# Tuning a nanobody against a YCII-related protein

Our starting design is a nanobody modelled against a YCII-related domain-containing protein from Helotiales.

The target: MAEQDASPLRKFESSKMQLEWIVLVEDFPGKELERLDVRHKHVEHVEPRLDPETGVYKMGGIFLHEAPKEGEAMKIRDVASVIKANSAEEALEEVKLDPYYTHGIWDPSTIKIFPFICAVRNPGGYHVRKP

The starting nanobody: QVQLVESGGGSVQAGGSLRLSCAASGYTSSIFVMAWFRQAPGKGDERVAVIDTDSGSTNYADSVKGRFTISQDNAKNTVYLQMNSLKPEDTALYYCASVSVLGTSPVTPNWGQGTQVTVSS

A model of the two together, with the target as the first chain:
Amino acid sequence: MAEQDASPLRKFESSKMQLEWIVLVEDFPGKELERLDVRHKHVEHVEPRLDPETGVYKMGGIFLHEAPKEGEAMKIRDVASVIKANSAEEALEEVKLDPYYTHGIWDPSTIKIFPFICAVRNPGGYHVRKP
Amino acid sequence: QVQLVESGGGSVQAGGSLRLSCAASGYTSSIFVMAWFRQAPGKGDERVAVIDTDSGSTNYADSVKGRFTISQDNAKNTVYLQMNSLKPEDTALYYCASVSVLGTSPVTPNWGQGTQVTVSS
Repeated sequence: MAEQDASPLRKFESSKMQLEWIVLVEDFPGKELERLDVRHKHVEHVEPRLDPETGVYKMGGIFLHEAPKEGEAMKIRDVASVIKANSAEEALEEVKLDPYYTHGIWDPSTIKIFPFICAVRNPGGYHVRKP
Repeated sequence: QVQLVESGGGSVQAGGSLRLSCAASGYTSSIFVMAWFRQAPGKGDERVAVIDTDSGSTNYADSVKGRFTISQDNAKNTVYLQMNSLKPEDTALYYCASVSVLGTSPVTPNWGQGTQVTVSS
């Protein structure tokens, strides 16, 4: 790989950037109704983790099988999140604490966790957190 | 860093039983999940059975519930799939997967090569 003075390659400096982890996980097949029963526990679990200063959840969302059409139900594929953690083990422990994990909704054989450095993060999301 | 080797496949008549084994080697202390998958001719992969190796919790595909049982040995380096009341539809390549967590590395599934199961009428 050729490199010049203006190279975009950057060393990791924990004083300037933070280590995060992208987490992907799927439900076990046929868990749609059970997921609805557990949803309130999941929301209660996640809410304190969204605090801008102390929360480890930096982004949360869903992957879809296809782009949704207006007024139609979304065809949900995966849950996706970005978690601040110092290691894969710490990120996994946050996943394991989630009621969807402890109640057998999430299939642990589908878990993928990738180290991530967020370069840009704009505010927003359809569940915007109140101050 | 984790290698998976399946064994116990073979041919059996419908109604019969087989027991598959998946032996893990390498840095096995990092494994937290083992699973069995199968791929039938002309079909995609199906998750058959999953075990959380820390808690022992299990889950099964609807197509095999009541007929197949996943279990693990005391050392948690080997998982088994006991397959009872086998049907021709169970004919597939069966392979195991593990998920490990270790330090700064990505967490992704690791796969064995598989063992063939053939169920004849």

Numbering runs sequentially along each chain, without an antibody scheme. The nanobody's CDR3 lies along the target's K112–P115 strand and reaches the helix carrying A88, E89 and L92. CDR1 and CDR2 gather around target P108, while binder R47 and D54 form salt bridges.

Every structure and binding change here is a computer prediction rather than an observation. We compare each design with the best so far, called the reference.

## 1. P106V

We begin in CDR3, where P106 rests on target F114 and P115. Basically, P106V pushes predicted binding downward. Valine touches I113 and F114 instead, and binder G103 loses its hydrogen bonds to target A88 and E89. Proline's rigid ring probably helps shape the loop.

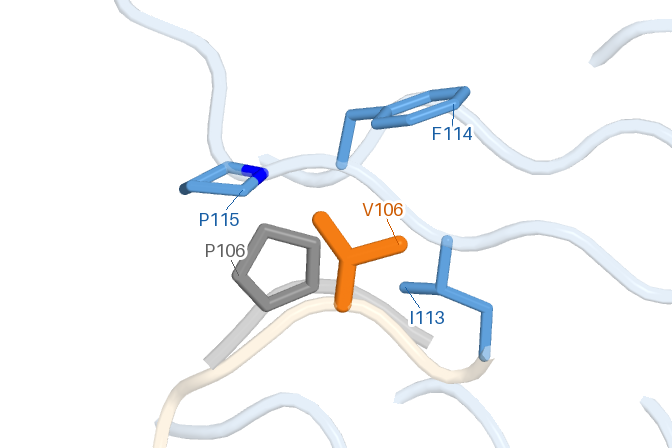
P106V near target I113, F114 and P115, with the old side chain gray, the new one orange and target residues blue. Dashes in these pictures mark polar contacts in a single prediction; the discussion ignores those that don't recur across predictions.

## 2. V107W

Next door, V107 packs against target I113, and their backbones hydrogen-bond. If V107W is tested, it should come out far behind the reference. No reliable binding pose emerges, plausibly because tryptophan is too bulky to let the backbones pair.

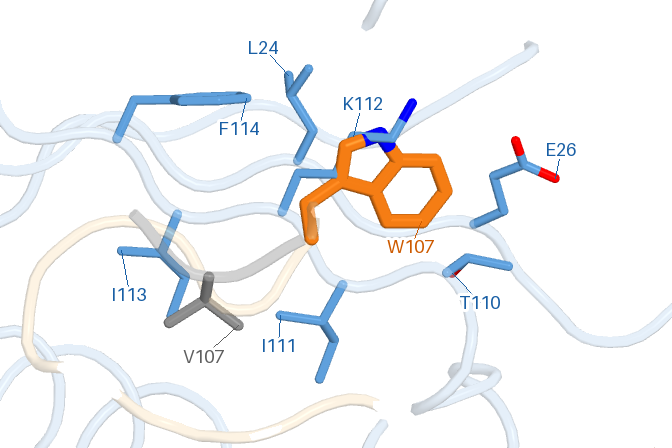
V107W laid onto the earlier pose, near target I111, K112 and I113.

## 3. F32W

In CDR1, F32 sits against target L92 and I111. Swapping in F32W is expected to leave a weaker binder. Tryptophan adds contacts with target Y101 and P108, but binder V50 loses P108. The larger ring may displace its neighbours, so touching more need not help.

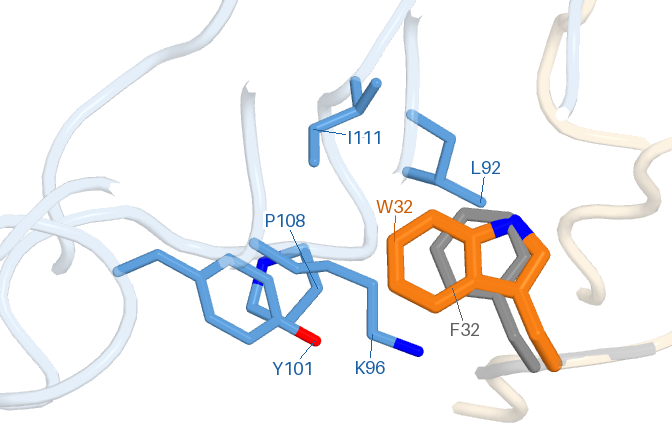
F32W among target L92, Y101, P108 and I111.

## 4. D52V

D52, in CDR2, hydrogen-bonds to target Y101. With D52V, the nanobody is predicted to bind far more weakly than the reference. The model finds no dependable pose. Valine's side chain cannot hydrogen-bond, so we may have removed a polar anchor.

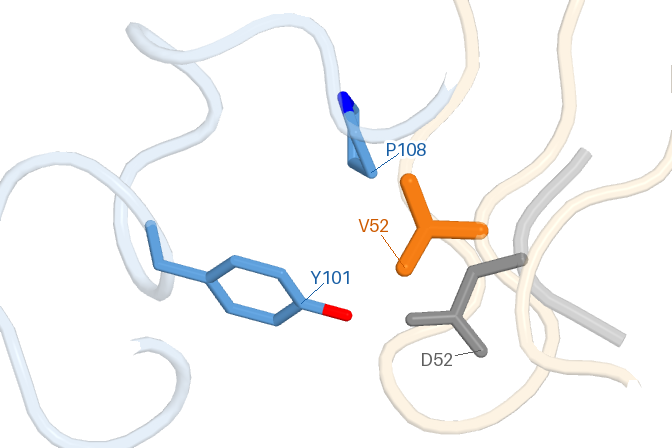
D52V beside target Y101 and P108.

## 5. N59G

Also in CDR2, N59 leans on target F28. N59G sends computed binding sharply downward. Glycine keeps no stable contact, and binder R47 and V50 lose target T110 and S109, respectively. The side chain likely supports this whole edge of the interface.

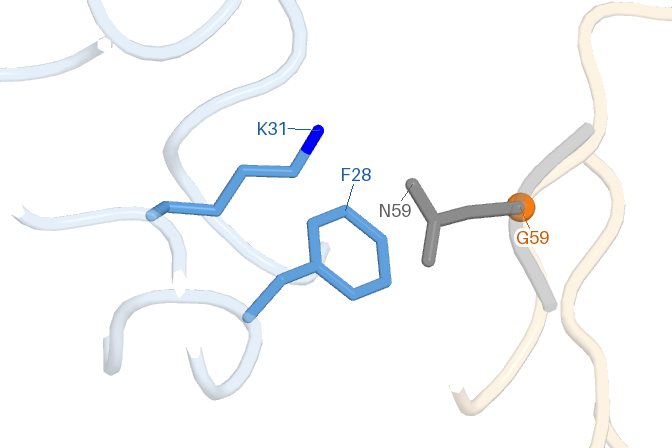
N59G near target F28 and K31.

## 6. T104L+V107W

Now we pair two CDR3 mutations: T104 grazes target W21 and P115, and V107 pairs with I113. In a test, T104L+V107W should fall far behind the reference. Again there is no trustworthy pose. V107W does that alone, so we learn little about leucine.

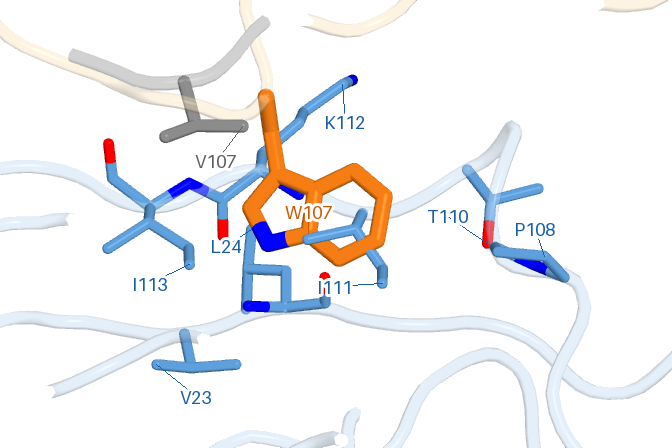
V107W from the double mutant, laid onto the earlier pose near target I111, K112 and I113.

## 7. P109L

Late in CDR3, binder P109 lies against target K112. Swapping in P109L should give a stronger binder, and it becomes the reference. Leucine only brushes target S109, while binder R47 gains F28 but loses T110 and its E26 salt bridge. These contacts don't explain the gain; perhaps removing proline lets the loop settle.

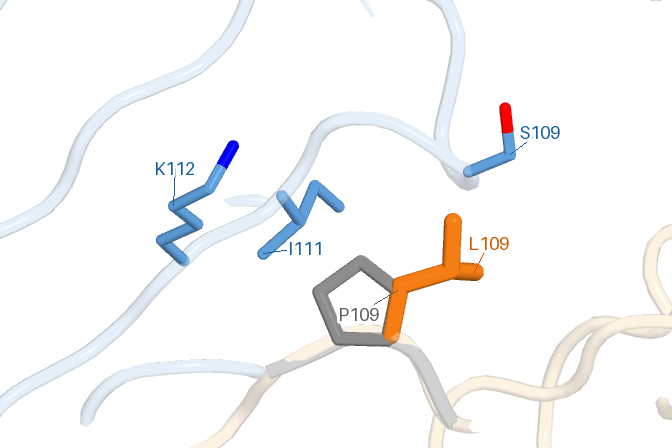
P109L near target S109, I111 and K112.

## 8. T104S

We return to T104 and its faint contact with target W21 and P115. With T104S, the computed binding is about as strong as the reference's, so we keep threonine. Serine grazes the same residues, suggesting the methyl group contributes little.

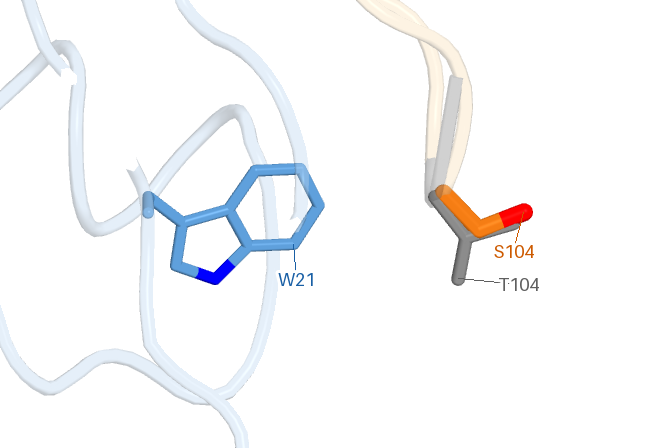
T104S beside target W21.

## 9. V99N

V99, early in CDR3, touches target S109. V99N pushes predicted binding upward and joins P109L in the reference. Asparagine hydrogen-bonds to the backbone of target P108 and I111, and binder F32 gains contact with P108. The amide probably satisfies backbone groups that valine can only cover.

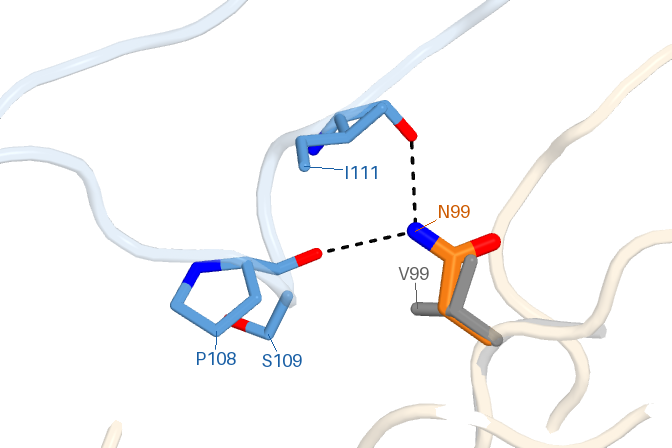
V99N with target P108, S109 and I111.

## 10. F32Y+G103R

Binder F32 now contacts target L92 and P108, while G103's backbone hydrogen-bonds to A88 and E89. If tested, F32Y+G103R should trail the reference. Tyrosine keeps only L92. Arginine retains the A88 bond and lies against S87 and E89, but the E89 hydrogen bond disappears. Either mutation could be responsible.

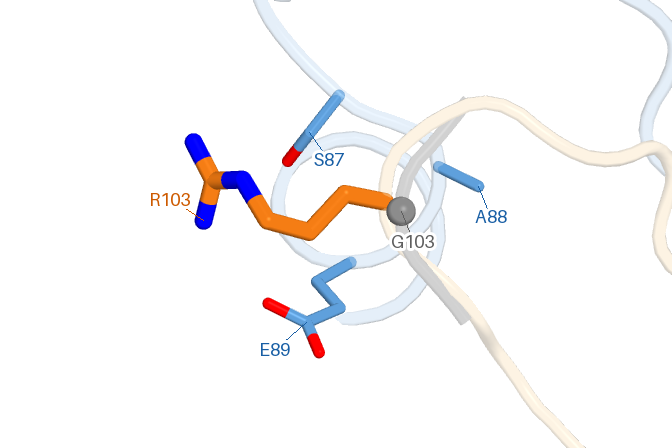
G103R beside target S87, A88 and E89.

## 11. L102D

L102, in CDR3, hardly reaches target E89. L102D is expected to leave a roughly equally good binder, so the reference stands. Aspartate stays just as peripheral, perhaps too distant for the two negative charges to repel much.

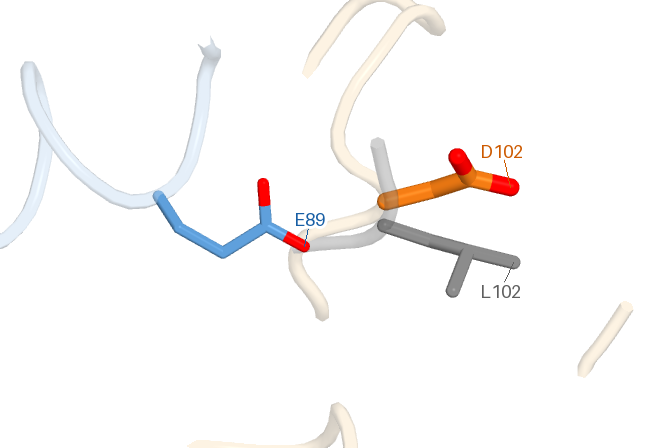
L102D near target E89.

## 12. V33A+T104N

In CDR1, V33 touches target P108 and S109; in CDR3, T104 skims W21 and P115. The V33A+T104N design is predicted to bind more strongly, and we carry both forward. Alanine keeps only P108, while asparagine adds light contacts with N86 and S87. Less crowding or a better polar fit could explain it, but neither mutation is tried alone.

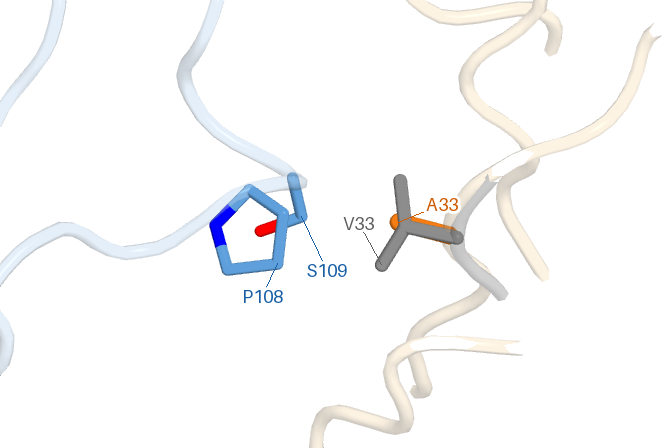
V33A beside target P108 and S109.

## 13. V107I

V107 still pairs with target I113. Basically, V107I leaves predicted binding about where it is, and valine stays. Isoleucine preserves the pairing and reaches target A88 and L92. Binder N104 settles against W21 and S87 and hydrogen-bonds to A88's backbone, but G103 loses both its hydrogen bonds. The gains and losses seem to cancel.

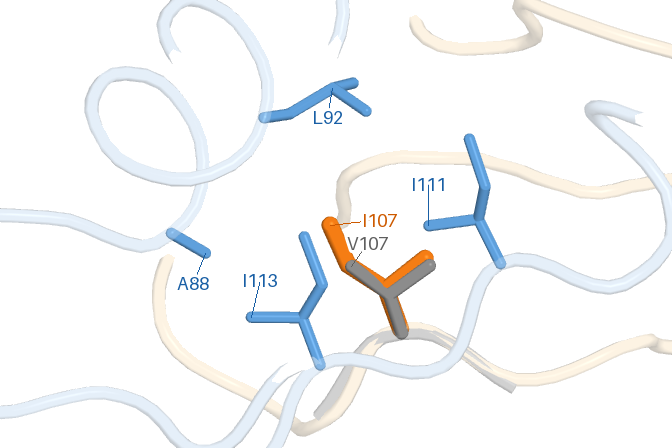
V107I among target A88, L92, I111 and I113.

## 14. N99V

Binder N99 holds the backbone of target P108 and I111. The reversal, N99V, should land far behind the reference. Valine merely touches target S109, and binder F32 loses P108. Changes in both directions now point to the value of those hydrogen bonds.

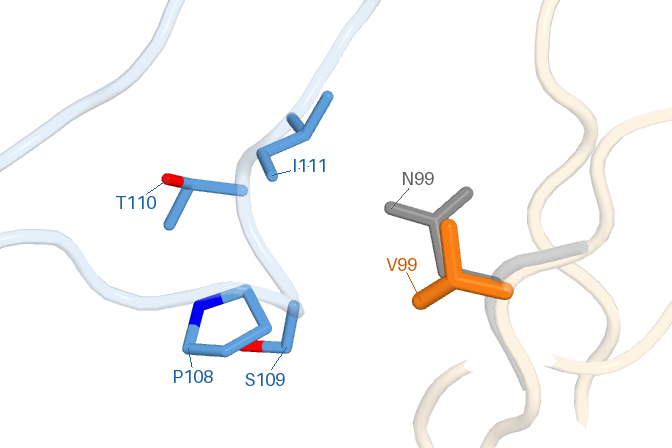
N99V near target P108, S109 and I111.

## 15. L109F

Binder L109 by now rests against target S109. Swapping in L109F is expected to weaken binding. Phenylalanine only grazes that serine, so a flat, rigid ring may fit less well than leucine's branched chain.

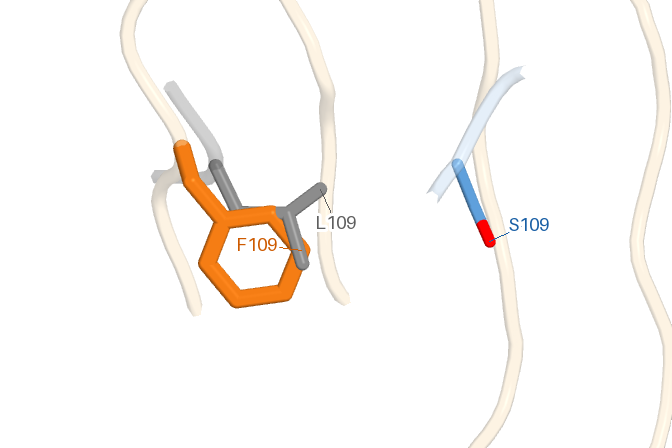
L109F beside target S109.

## 16. L109W

L109W replaces that same leucine, still resting on target S109. This design is predicted to bind far more weakly than the reference. Tryptophan contacts the serine and even hydrogen-bonds to its backbone, so the contacts don't explain the drop. Alongside phenylalanine, it suggests a cost to aromatic bulk.

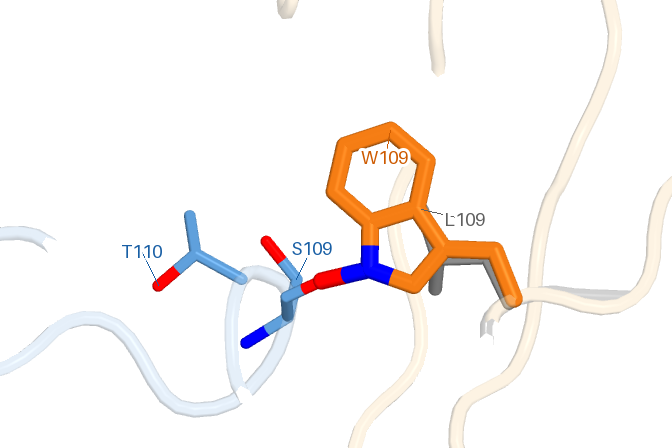
L109W near target S109 and T110.

## What this target wants

Our best design is number 12, carrying V33A+V99N+T104N+P109L. It has a confidently modelled interface and is predicted to bind far better than the start.

Its sequence: QVQLVESGGGSVQAGGSLRLSCAASGYTSSIFAMAWFRQAPGKGDERVAVIDTDSGSTNYADSVKGRFTISQDNAKNTVYLQMNSLKPEDTALYYCASNSVLGNSPVTLNWGQGTQVTVSS

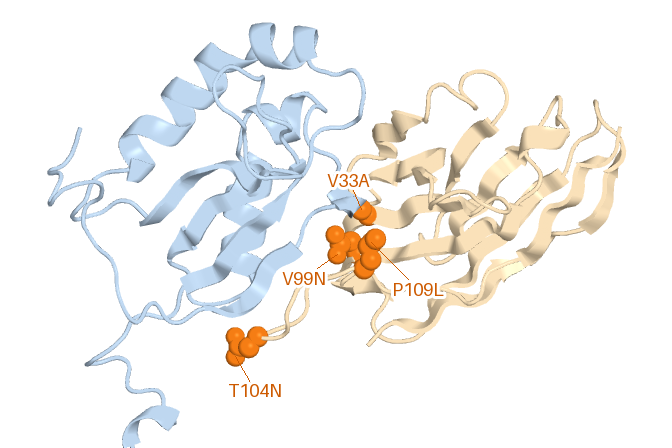
The final complex, target pale blue and binder pale orange, with side chains that differ from the start as orange spheres.

The predictions favor a binder that pairs with the target's strand and hydrogen-bonds to the backbone around its P108. In CDR3, that means asparagine at 99, proline at 106, valine or isoleucine at 107, and leucine at 109. In CDR1, they favor phenylalanine at 32 on the hydrophobic patch around target L92, with alanine at 33 supported only together with asparagine at 104. In CDR2, they favor aspartate at 52 for target Y101 and asparagine at 59 against target F28.

The salt bridges from binder R47 to target D107 and binder D54 to target K96 persist, though neither binder residue is mutated. Binder position 102 tolerates aspartate, and 104 tolerates serine.

The predictions warn against tryptophan at binder positions 32, 107 and 109, phenylalanine at 109, glycine at 59, and valine at 52, 99 or 106. This target appears to reward close fit and well-placed hydrogen bonds over extra bulk.